Researcher: The target is an AraC family transcriptional regulator from Streptomyces, possibly a single domain of it: MPTAPGSALIATTARFDAIVVPRMLGVAAMVELDRRAPTPCFFTKDHCALLVLPATGHHAIVDDDIDVHTGPDGWVALPPSHDVRWDTPPWLEGTATPRELLNGWQIRPVLEMAFRMSRSGAR

The starting design is a 74-residue minibinder: QKSLEEELGLGDDAPIIVNTAKDLGIVAYIKFEDDKVKVTVFFFEDGELIYYTLEFPREEFTLEKLKKEVKKIV

The two are predicted to dock like this:
């Protein structure tokens, strides 16, 4: 299924939370997470979503620009939905083995740093 | 015999959809057609891939209706 808007893939947020941040802040956070513990993430045109343990994403809300999708009644669009692509898929490379998800508490300091750096261009 | 990919209209996306269901839980693949919306819901139960196909009239489809129908399945 090639183009928008003919198809979509959506998933419940029953087994993970999605922490959605502005795209460039997500890139900065991902660089640091790749050093510490690679975290599943996907990109849309304007945003980045980091996947964490269920019910823990709220701990990472350090700015009004962060949105968290959580709970069994929540749904998020995933690849291969139009303009949605994995950067780091939720499985280990070349396998179907799931990656270990971090707690939102572990994501929080990385996001604090990314947001602080984005605002500190004069500092 | 038709493959699951061909019968369900997944195209080249079938492996990623299956892996996504395995790792992330319940997923719904939604195809929008002229007069209807076709949805295939995938999930794993006891290591076995389970799927269901739903159809909605295009003009009556909402995400809330999909969520309601999915709760009946799972």
């Amino acid at each position: 299924m090639p183009t928008a808007p003919g198809s979509a893939l959506i998933a419940t947020t029953a087994r993970f939370d999605a922490i959605v941040v502005p795209r460039m802040l997500g890139v900065a956070a991902m660089v640091e997470l790749d050093r510490r513990a690679p975290t599943p993430c996907f990109f849309t045109k304007d945003h980045c979503a980091l996947l964490v343990l269920p019910a823990t994403g709220h701990h990472a809300i350090v700015d009004d620009d962060i949105d968290v999708h959580t709970g069994p009644d929540g749904w998020v669009a995933l690849p291969p939905s139009h303009d949605v692509r994995w950067d780091t898929p939720p499985w280990l490379e070349g396998t179907a083995t799931p990656r270990e998800l971090l707690n939102g508490w572990q994501i929080r300091p990385v996001l604090e740093m990314a947001f602080r750096m984005s605002r500190s261009g004069a500092r | 015999q038709k493959s699951l990919e061909e019968e369900l209209g997944l195209g080249d996306d079938a492996p990623i959809i299956v892996n996504t269901a395995k790792d992330l839980g319940i997923v719904a693949y939604i195809k929008f057609e002229d007069d209807k919306v076709k949805v295939t819901v995938f999930f794993f139960e006891d290591g076995e891939l389970i799927y269901y196909t739903l159809e909605f009239p295009r003009e009556e489809f909402t995400l809330e209706k999909l969520k309601k129908e999915v709760k009946k399945i799972v």

Where do they meet?

Modeller: The binder's first strand pairs with the target's G6 to T12 strand. Its second helix lies against target L9, P80 and a hydrophobic patch including F16, W86 and W91, while its third reaches target D73 and W75. The structures are computed, and each effect on binding is a judgement from how the predicted interface looks, with nothing measured. Swapped residues are always the binder's, and the partners they touch are the target's.

Researcher: The first trial swaps L to A at position 24, K to H at 31 and K to T at 67. L24 nestles among F16, L51, W86 and P90, K31 grazes G6 and S7, and K67 touches D73 and W75. Does this strengthen or weaken the complex?

Modeller: It is predicted to do neither, so the start remains the running best. A24 keeps only F16, H31 stays marginal, and T67 hydrogen-bonds to W75. Binder L63 and L66 also settle on W75, perhaps offsetting the lost packing.

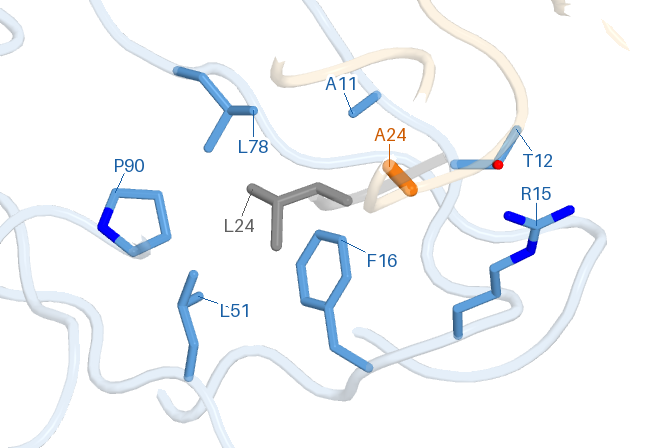
L to A at position 24 near target F16, L51 and P90, with the old side chain gray, the new one orange and target residues blue. Dashes in these pictures mark polar contacts in a single prediction; the discussion ignores those that don't recur across predictions.

Researcher: Next come L to E at position 66, which brushes I10, and K to Q at 71, which forms a salt bridge with D73. Would the binder bind better or worse?

Modeller: Worse, by the prediction. E66 lies against W75 and Q71 hydrogen-bonds to D73. Losing a charge pair and putting an acid on a hydrophobic surface could both cost something.

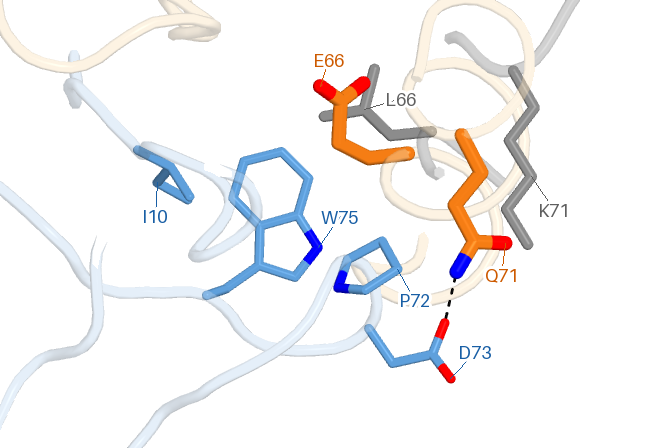
L to E at position 66 and K to Q at 71, with target I10, D73 and W75.

Researcher: Take K to T at position 22, L to E at 66 and V to I at 70. K22 skims A96, L66 skims I10, and V70 rests on W75. If built, would this beat the running best?

Modeller: Probably not; it is expected to fall far short, with no reliable binding pose. E66 recurs from the previous setback, making it a suspect, though it is never tested alone.

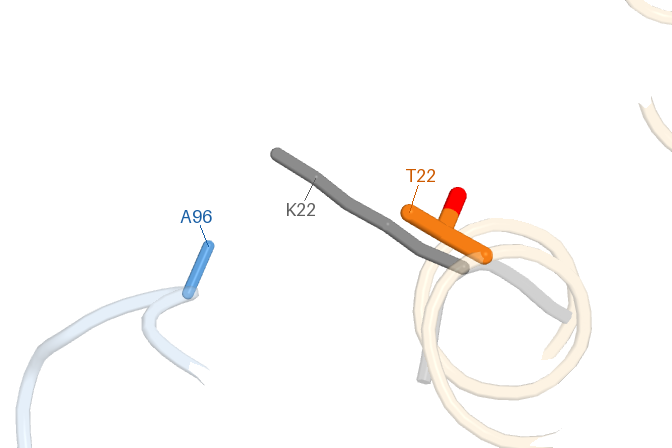
K to T at position 22, with target A96.

Researcher: What about L to Y at position 10, V to I at 27 and Y to F at 29? L10 has no steady partner, V27 touches L9 and A11, and Y29 touches S7 and L9. Stronger or weaker?

Modeller: Much weaker, as modelled. Y10 finds no steady partner either, I27 and F29 keep the old contacts, F29 adds A8, and binder T20 leaves L9. These small shifts don't explain so large a drop.

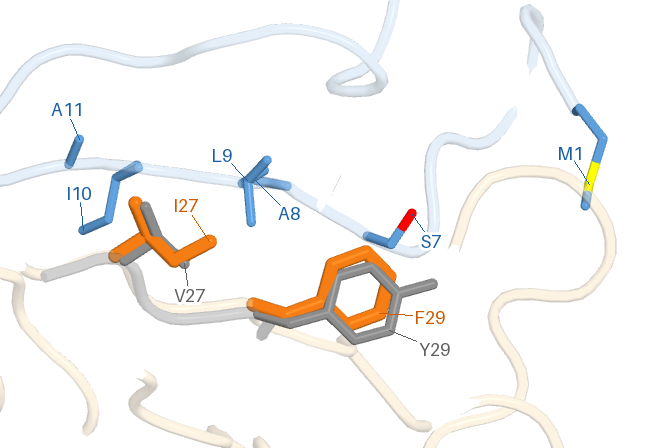
V to I at position 27 and Y to F at 29, along target S7 to A11.

Researcher: Now D to M at position 13, F to L at 32 and L to W at 63. D13 touches P80, F32 pairs its backbone with G6, and L63 grazes I10. Better or worse?

Modeller: Worse, the prediction suggests. M13 and L32 keep their partners and W63 presses on I10, but binder I17 loses L9. The bulky tryptophan may nudge the helices out of place.

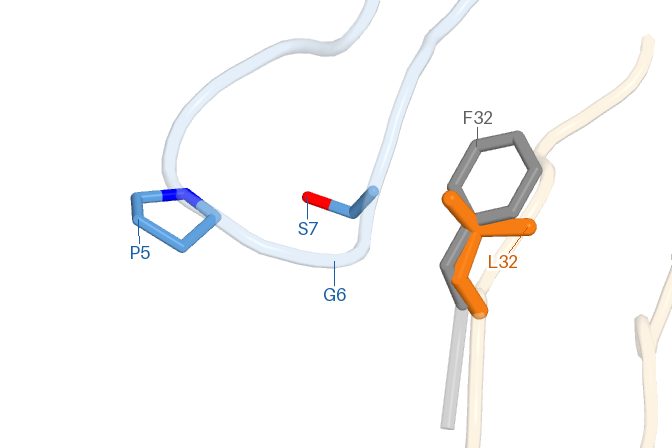
F to L at position 32, beside target P5, G6 and S7.

Researcher: Suppose T to I at position 20, L to A at 24 and K to I at 67. T20 touches L9, L24 fills its hydrophobic pocket, and K67 bonds to the D73 backbone and rests on W75. Would that outdo the running best?

Modeller: Probably not; it is predicted to fall short. I20 shifts to L78 and W86, A24 gives up the pocket for a backbone bond to T12, and I67 keeps only W75. A24 was tolerated earlier, so its companions likely matter.

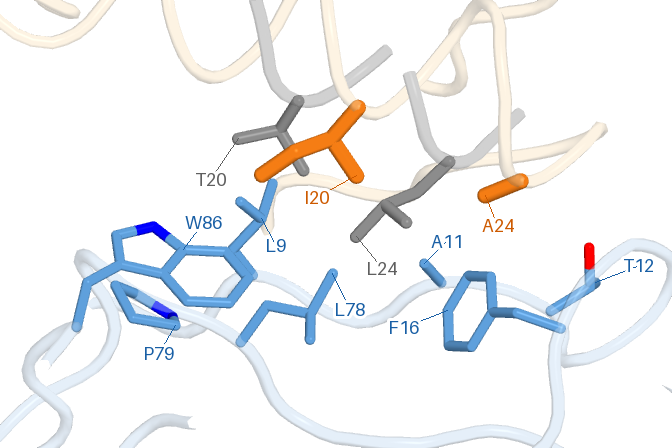
T to I at position 20 and L to A at 24, near target L9, F16, L78 and W86.

Researcher: Consider L to N at position 24, V to A at 27 and A to G at 28. Besides the pocket leucine, that changes V27, on L9 and A11, and A28, which pairs with I10 and touches W75. Does the complex strengthen or weaken?

Modeller: It is predicted to weaken greatly, and no dependable pose emerges. Asparagine is a polar occupant for an oily pocket, while alanine and glycine may loosen the pairing strand.

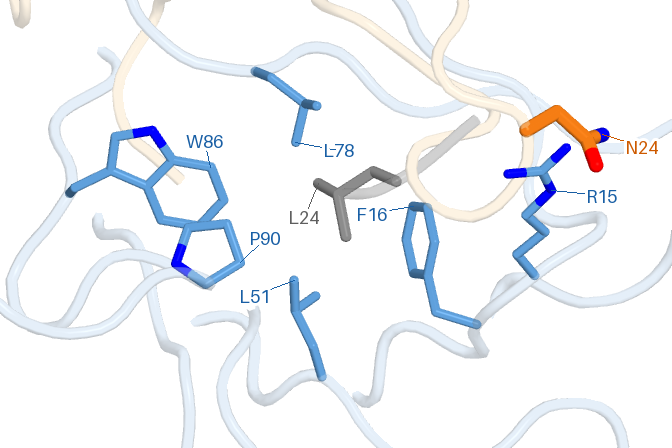
L to N at position 24, overlaid on the earlier design's pose, among target F16, L51, W86 and P90.

Researcher: And L to T at position 24, A to I at 28 and F to T at 32? The old residues meet the pocket, I10 and G6 respectively. Would binding be better or worse?

Modeller: Far worse in the prediction, which cannot place the binder with confidence. Threonine brings a hydroxyl to the pocket, and the strand changes at two pairing positions, so the blame can't be divided.

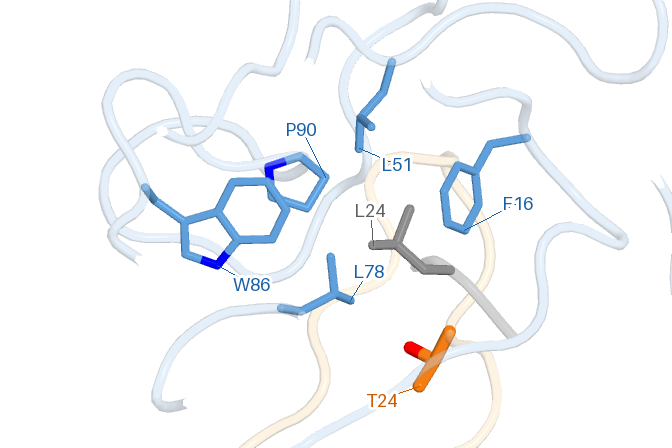
L to T at position 24, overlaid on the earlier design's pose, among target F16, L51, W86 and P90.

Researcher: Another trial has Y to K at position 29, I to S at 30 and K to E at 67. Y29 covers S7 and L9, I30 pairs with A8 and touches I10, and K67 meets D73 and W75. Would it beat the running best?

Modeller: Probably not; it is computed to lag far behind, with its placement uncertain. The strand loses two large hydrophobic side chains, and E67 may repel D73.

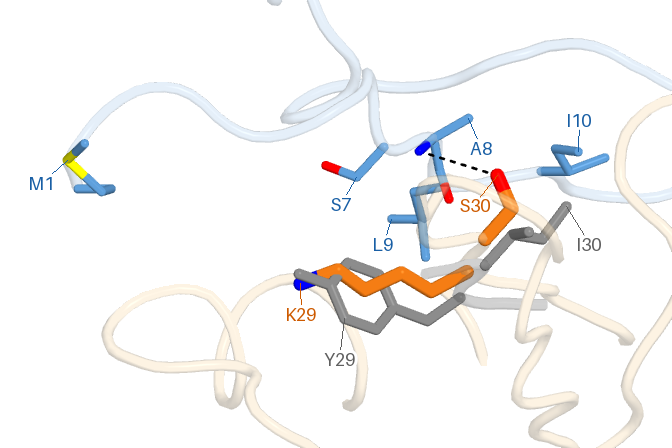
Y to K at position 29 and I to S at 30, along target S7 to I10.

Researcher: Then L to K at position 24 in the pocket, A to G at 28 opposite I10, and L to G at 66, just within reach of I10. Do they strengthen or weaken the complex?

Modeller: They are expected to weaken it severely, leaving no trustworthy pose. Lysine could bury a charge, and glycines tend to destabilize both strands and helices.

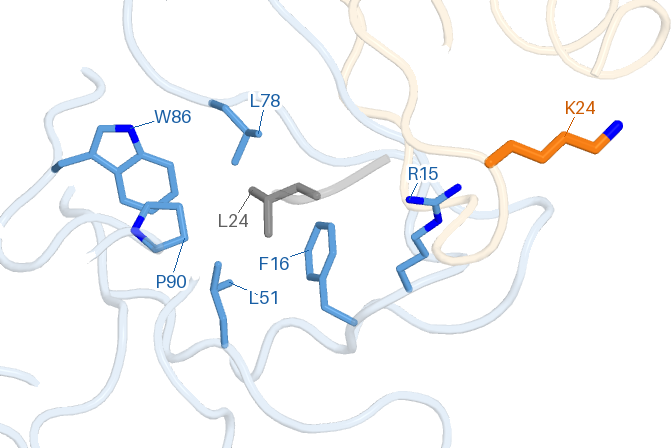
L to K at position 24, overlaid on the earlier design's pose, near target R15, F16, L51 and W86.

Researcher: Try L to F at position 10, I to M at 17 and I to S at 26. L10 lacks a steady partner, I17 touches L9, and I26 lies on T12 and bonds to its backbone. Better or worse?

Modeller: Much worse, apparently, with no settled pose predicted. Both aromatic swaps at 10 accompany large drops, possibly by disturbing the binder's own fold, but neither is isolated.

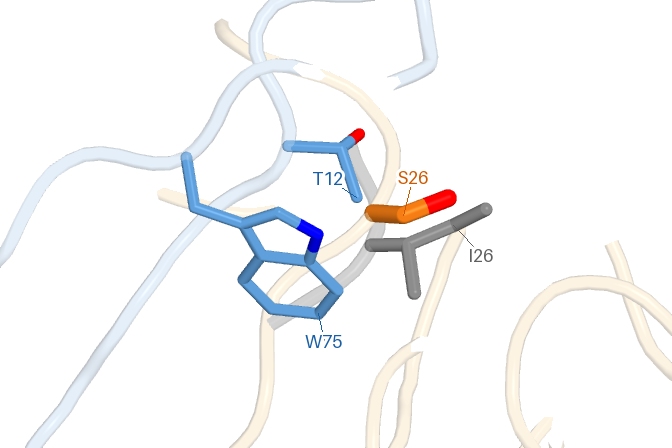
I to S at position 26, with target T12 and W75.

Researcher: How about N to D at position 19, L to N at 24 and K to Q at 67? N19 touches W91, L24 the pocket, and K67 both D73 and W75. Would this variant outperform the running best?

Modeller: Probably not; it is modelled as far weaker, and its position is unresolved. Every polar residue tried at 24 comes with this outcome, whereas alanine does not, suggesting the pocket tolerates lost bulk better than polarity.

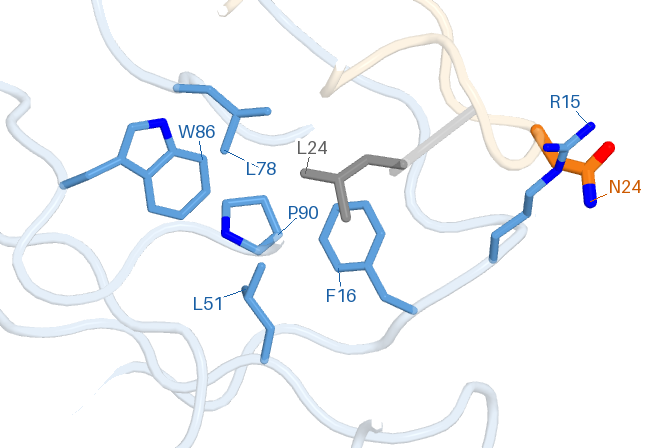
L to N at position 24, overlaid on the earlier design's pose, near target F16, L51, L78 and W86.

Researcher: Next are I to E at position 16, N to L at 19 and D to F at 23. I16 grazes P79, P80, W86 and W91, N19 touches W91, and D23 touches W91 and P98. Is the complex strengthened or weakened?

Modeller: Strengthened, the prediction says, and this becomes the running best. Binder E16 hydrogen-bonds to W86 and rests on W91, while L19 and F23 keep the old partners and both add A96. Binder K67 loses its bond to D73. Nonpolar side chains plausibly suit this tryptophan and proline surface, though the three swaps share the credit.

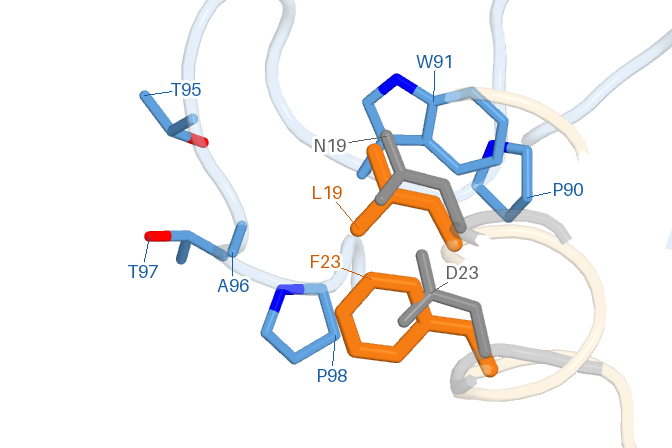
N to L at position 19 and D to F at 23, against target W91, A96 and P98.

Researcher: On that design, take I to P at position 26, which bonds to the T12 backbone, and K to L at 67, which rests on W75. Would it bind better or worse?

Modeller: Better, as computed, so both swaps carry forward. P26 loses the T12 bond and L67 only brushes W75, but binder G25 gains a backbone bond to R15 and binder L63 reaches W75. Several other contacts go, so the cause is unclear; proline may hold the loop in a useful shape.

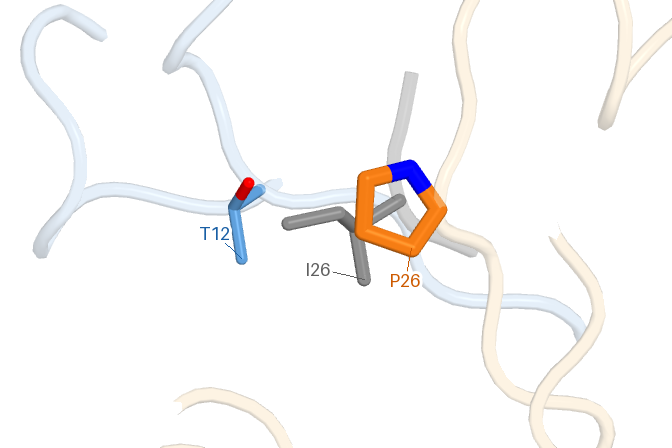
I to P at position 26, beside target T12.

Researcher: Now S to E at position 3, E to Y at 33 and F to L at 42, none of which steadily touches the target. If made, would this beat the running best?

Modeller: Most likely, yes, on the prediction, and it takes over. Y33 lies on P5, and binder A28 regains side-chain contact with I10. Aromatic rings stack well on proline, which may extend the interface, although E3 and L42 could help indirectly.

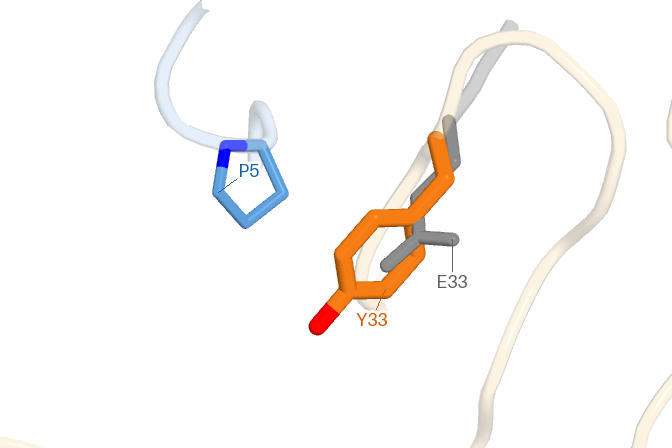
E to Y at position 33, with target P5.

Researcher: What of D to N at position 13, on P80, and V to I at 27, on L9 and A11? Does that strengthen or weaken the complex?

Modeller: Neither, as modelled, so the running best stands. Both keep their partners, while binder I17 slips off L9. I27 seems tolerable, which points the earlier large drop toward Y10 or F29.

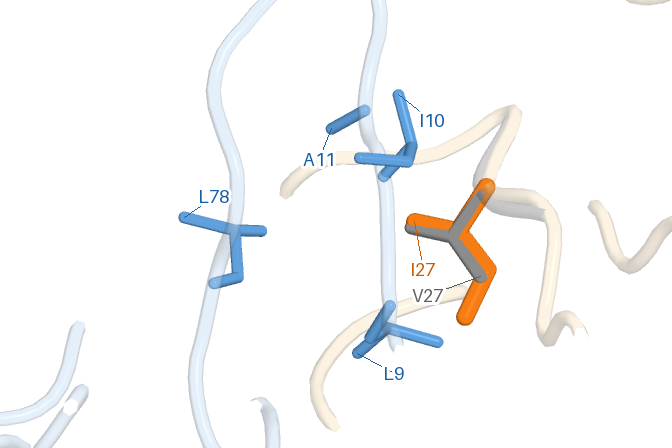
V to I at position 27, near target L9, I10 and A11.

Researcher: Take L to V at position 19, which covers W91 and A96, and F to G at 32, which pairs with G6. Better or worse?

Modeller: Predicted binding is worse. V19 no longer reaches A96, binder E16 comes off W91, and G32 loses the backbone bond. Shorter reach and a floppier strand end may both contribute.

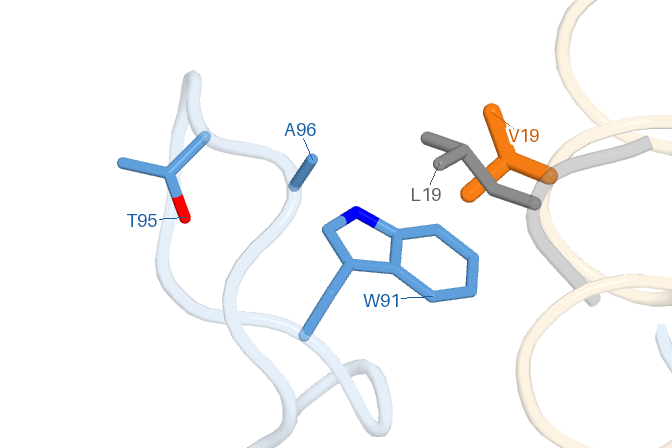
L to V at position 19, with target W91, T95 and A96.

Researcher: Suppose L to Q at position 19, T to N at 20 and A to V at 28. L19 touches W91 and A96, T20 touches L9, and A28 pairs with I10. Would this surpass the running best?

Modeller: Probably not; it is expected to trail. N20 adds L78 and a bond to the P79 backbone, and V28 keeps its pairing. But Q19 misses A96 and binder E16 leaves W91, as with valine at 19, hinting that leucine fits this surface better.

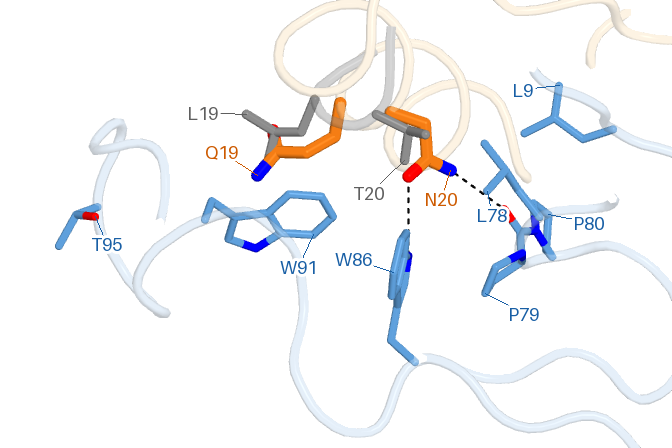
L to Q at position 19 and T to N at 20, near target L9, L78, P79 and W91.

Researcher: And D to K at position 13, on P80, with A to M at 28, paired with I10? Stronger or weaker?

Modeller: Neither is predicted, and the running best is unchanged. K13 still touches P80, so charge there seems unimportant. M28 keeps the pairing and adds A11, but binder V27 loses A11 and binder L63 loses I10, perhaps an even trade.

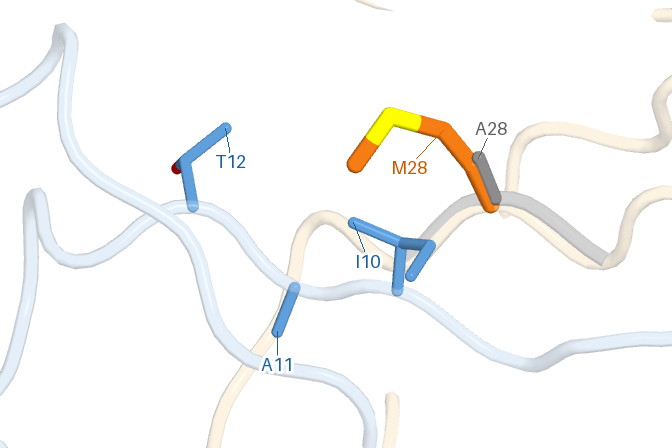
A to M at position 28, with target I10, A11 and T12.

Researcher: Which design comes out best overall?

Modeller: The one carrying E3, E16, L19, F23, P26, Y33, L42 and L67. Its modelled interface is confident, and it is predicted to bind far better than the start: QKELEEELGLGDDAPEIVLTAKFLGPVAYIKFYDDKVKVTVLFFEDGELIYYTLEFPREEFTLEKLLKEVKKIV

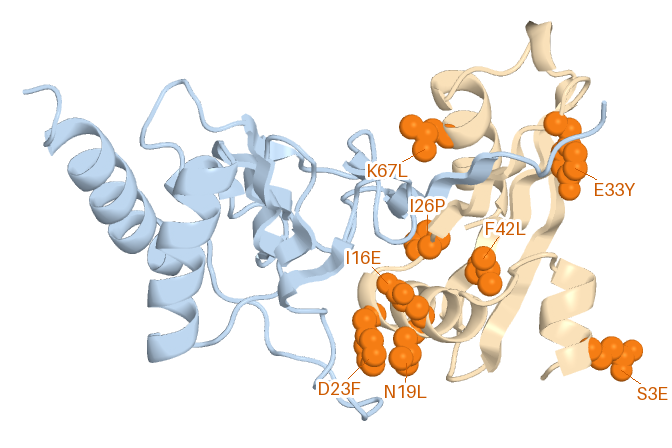
The final complex, with the target pale blue, the binder pale orange and side chains that differ from the start as orange spheres.

Researcher: So what does this target want from a binder?

Modeller: The predictions favor a strand whose positions 28, 30 and 32 pair with target I10, A8 and G6, with hydrophobic side chains at 27, 29 and 30 covering L9 and I10, and tyrosine at 33 on P5. On the second helix, they favor a nonpolar residue at 24 for the pocket around target F16, leucine at 19 and phenylalanine at 23 over W91 and A96, and glutamate at 16 bonding to W86. The best design also has proline at 26, leucines at 63 and 67 by target W75, and lysine at 71 opposite D73. Position 13 appears permissive.

They disfavor polar residues at 24, glycine in the pairing strand, glutamate or glycine at 66, and aromatics at 10. Every trial combines swaps, so these preferences are inferred from groups of changes.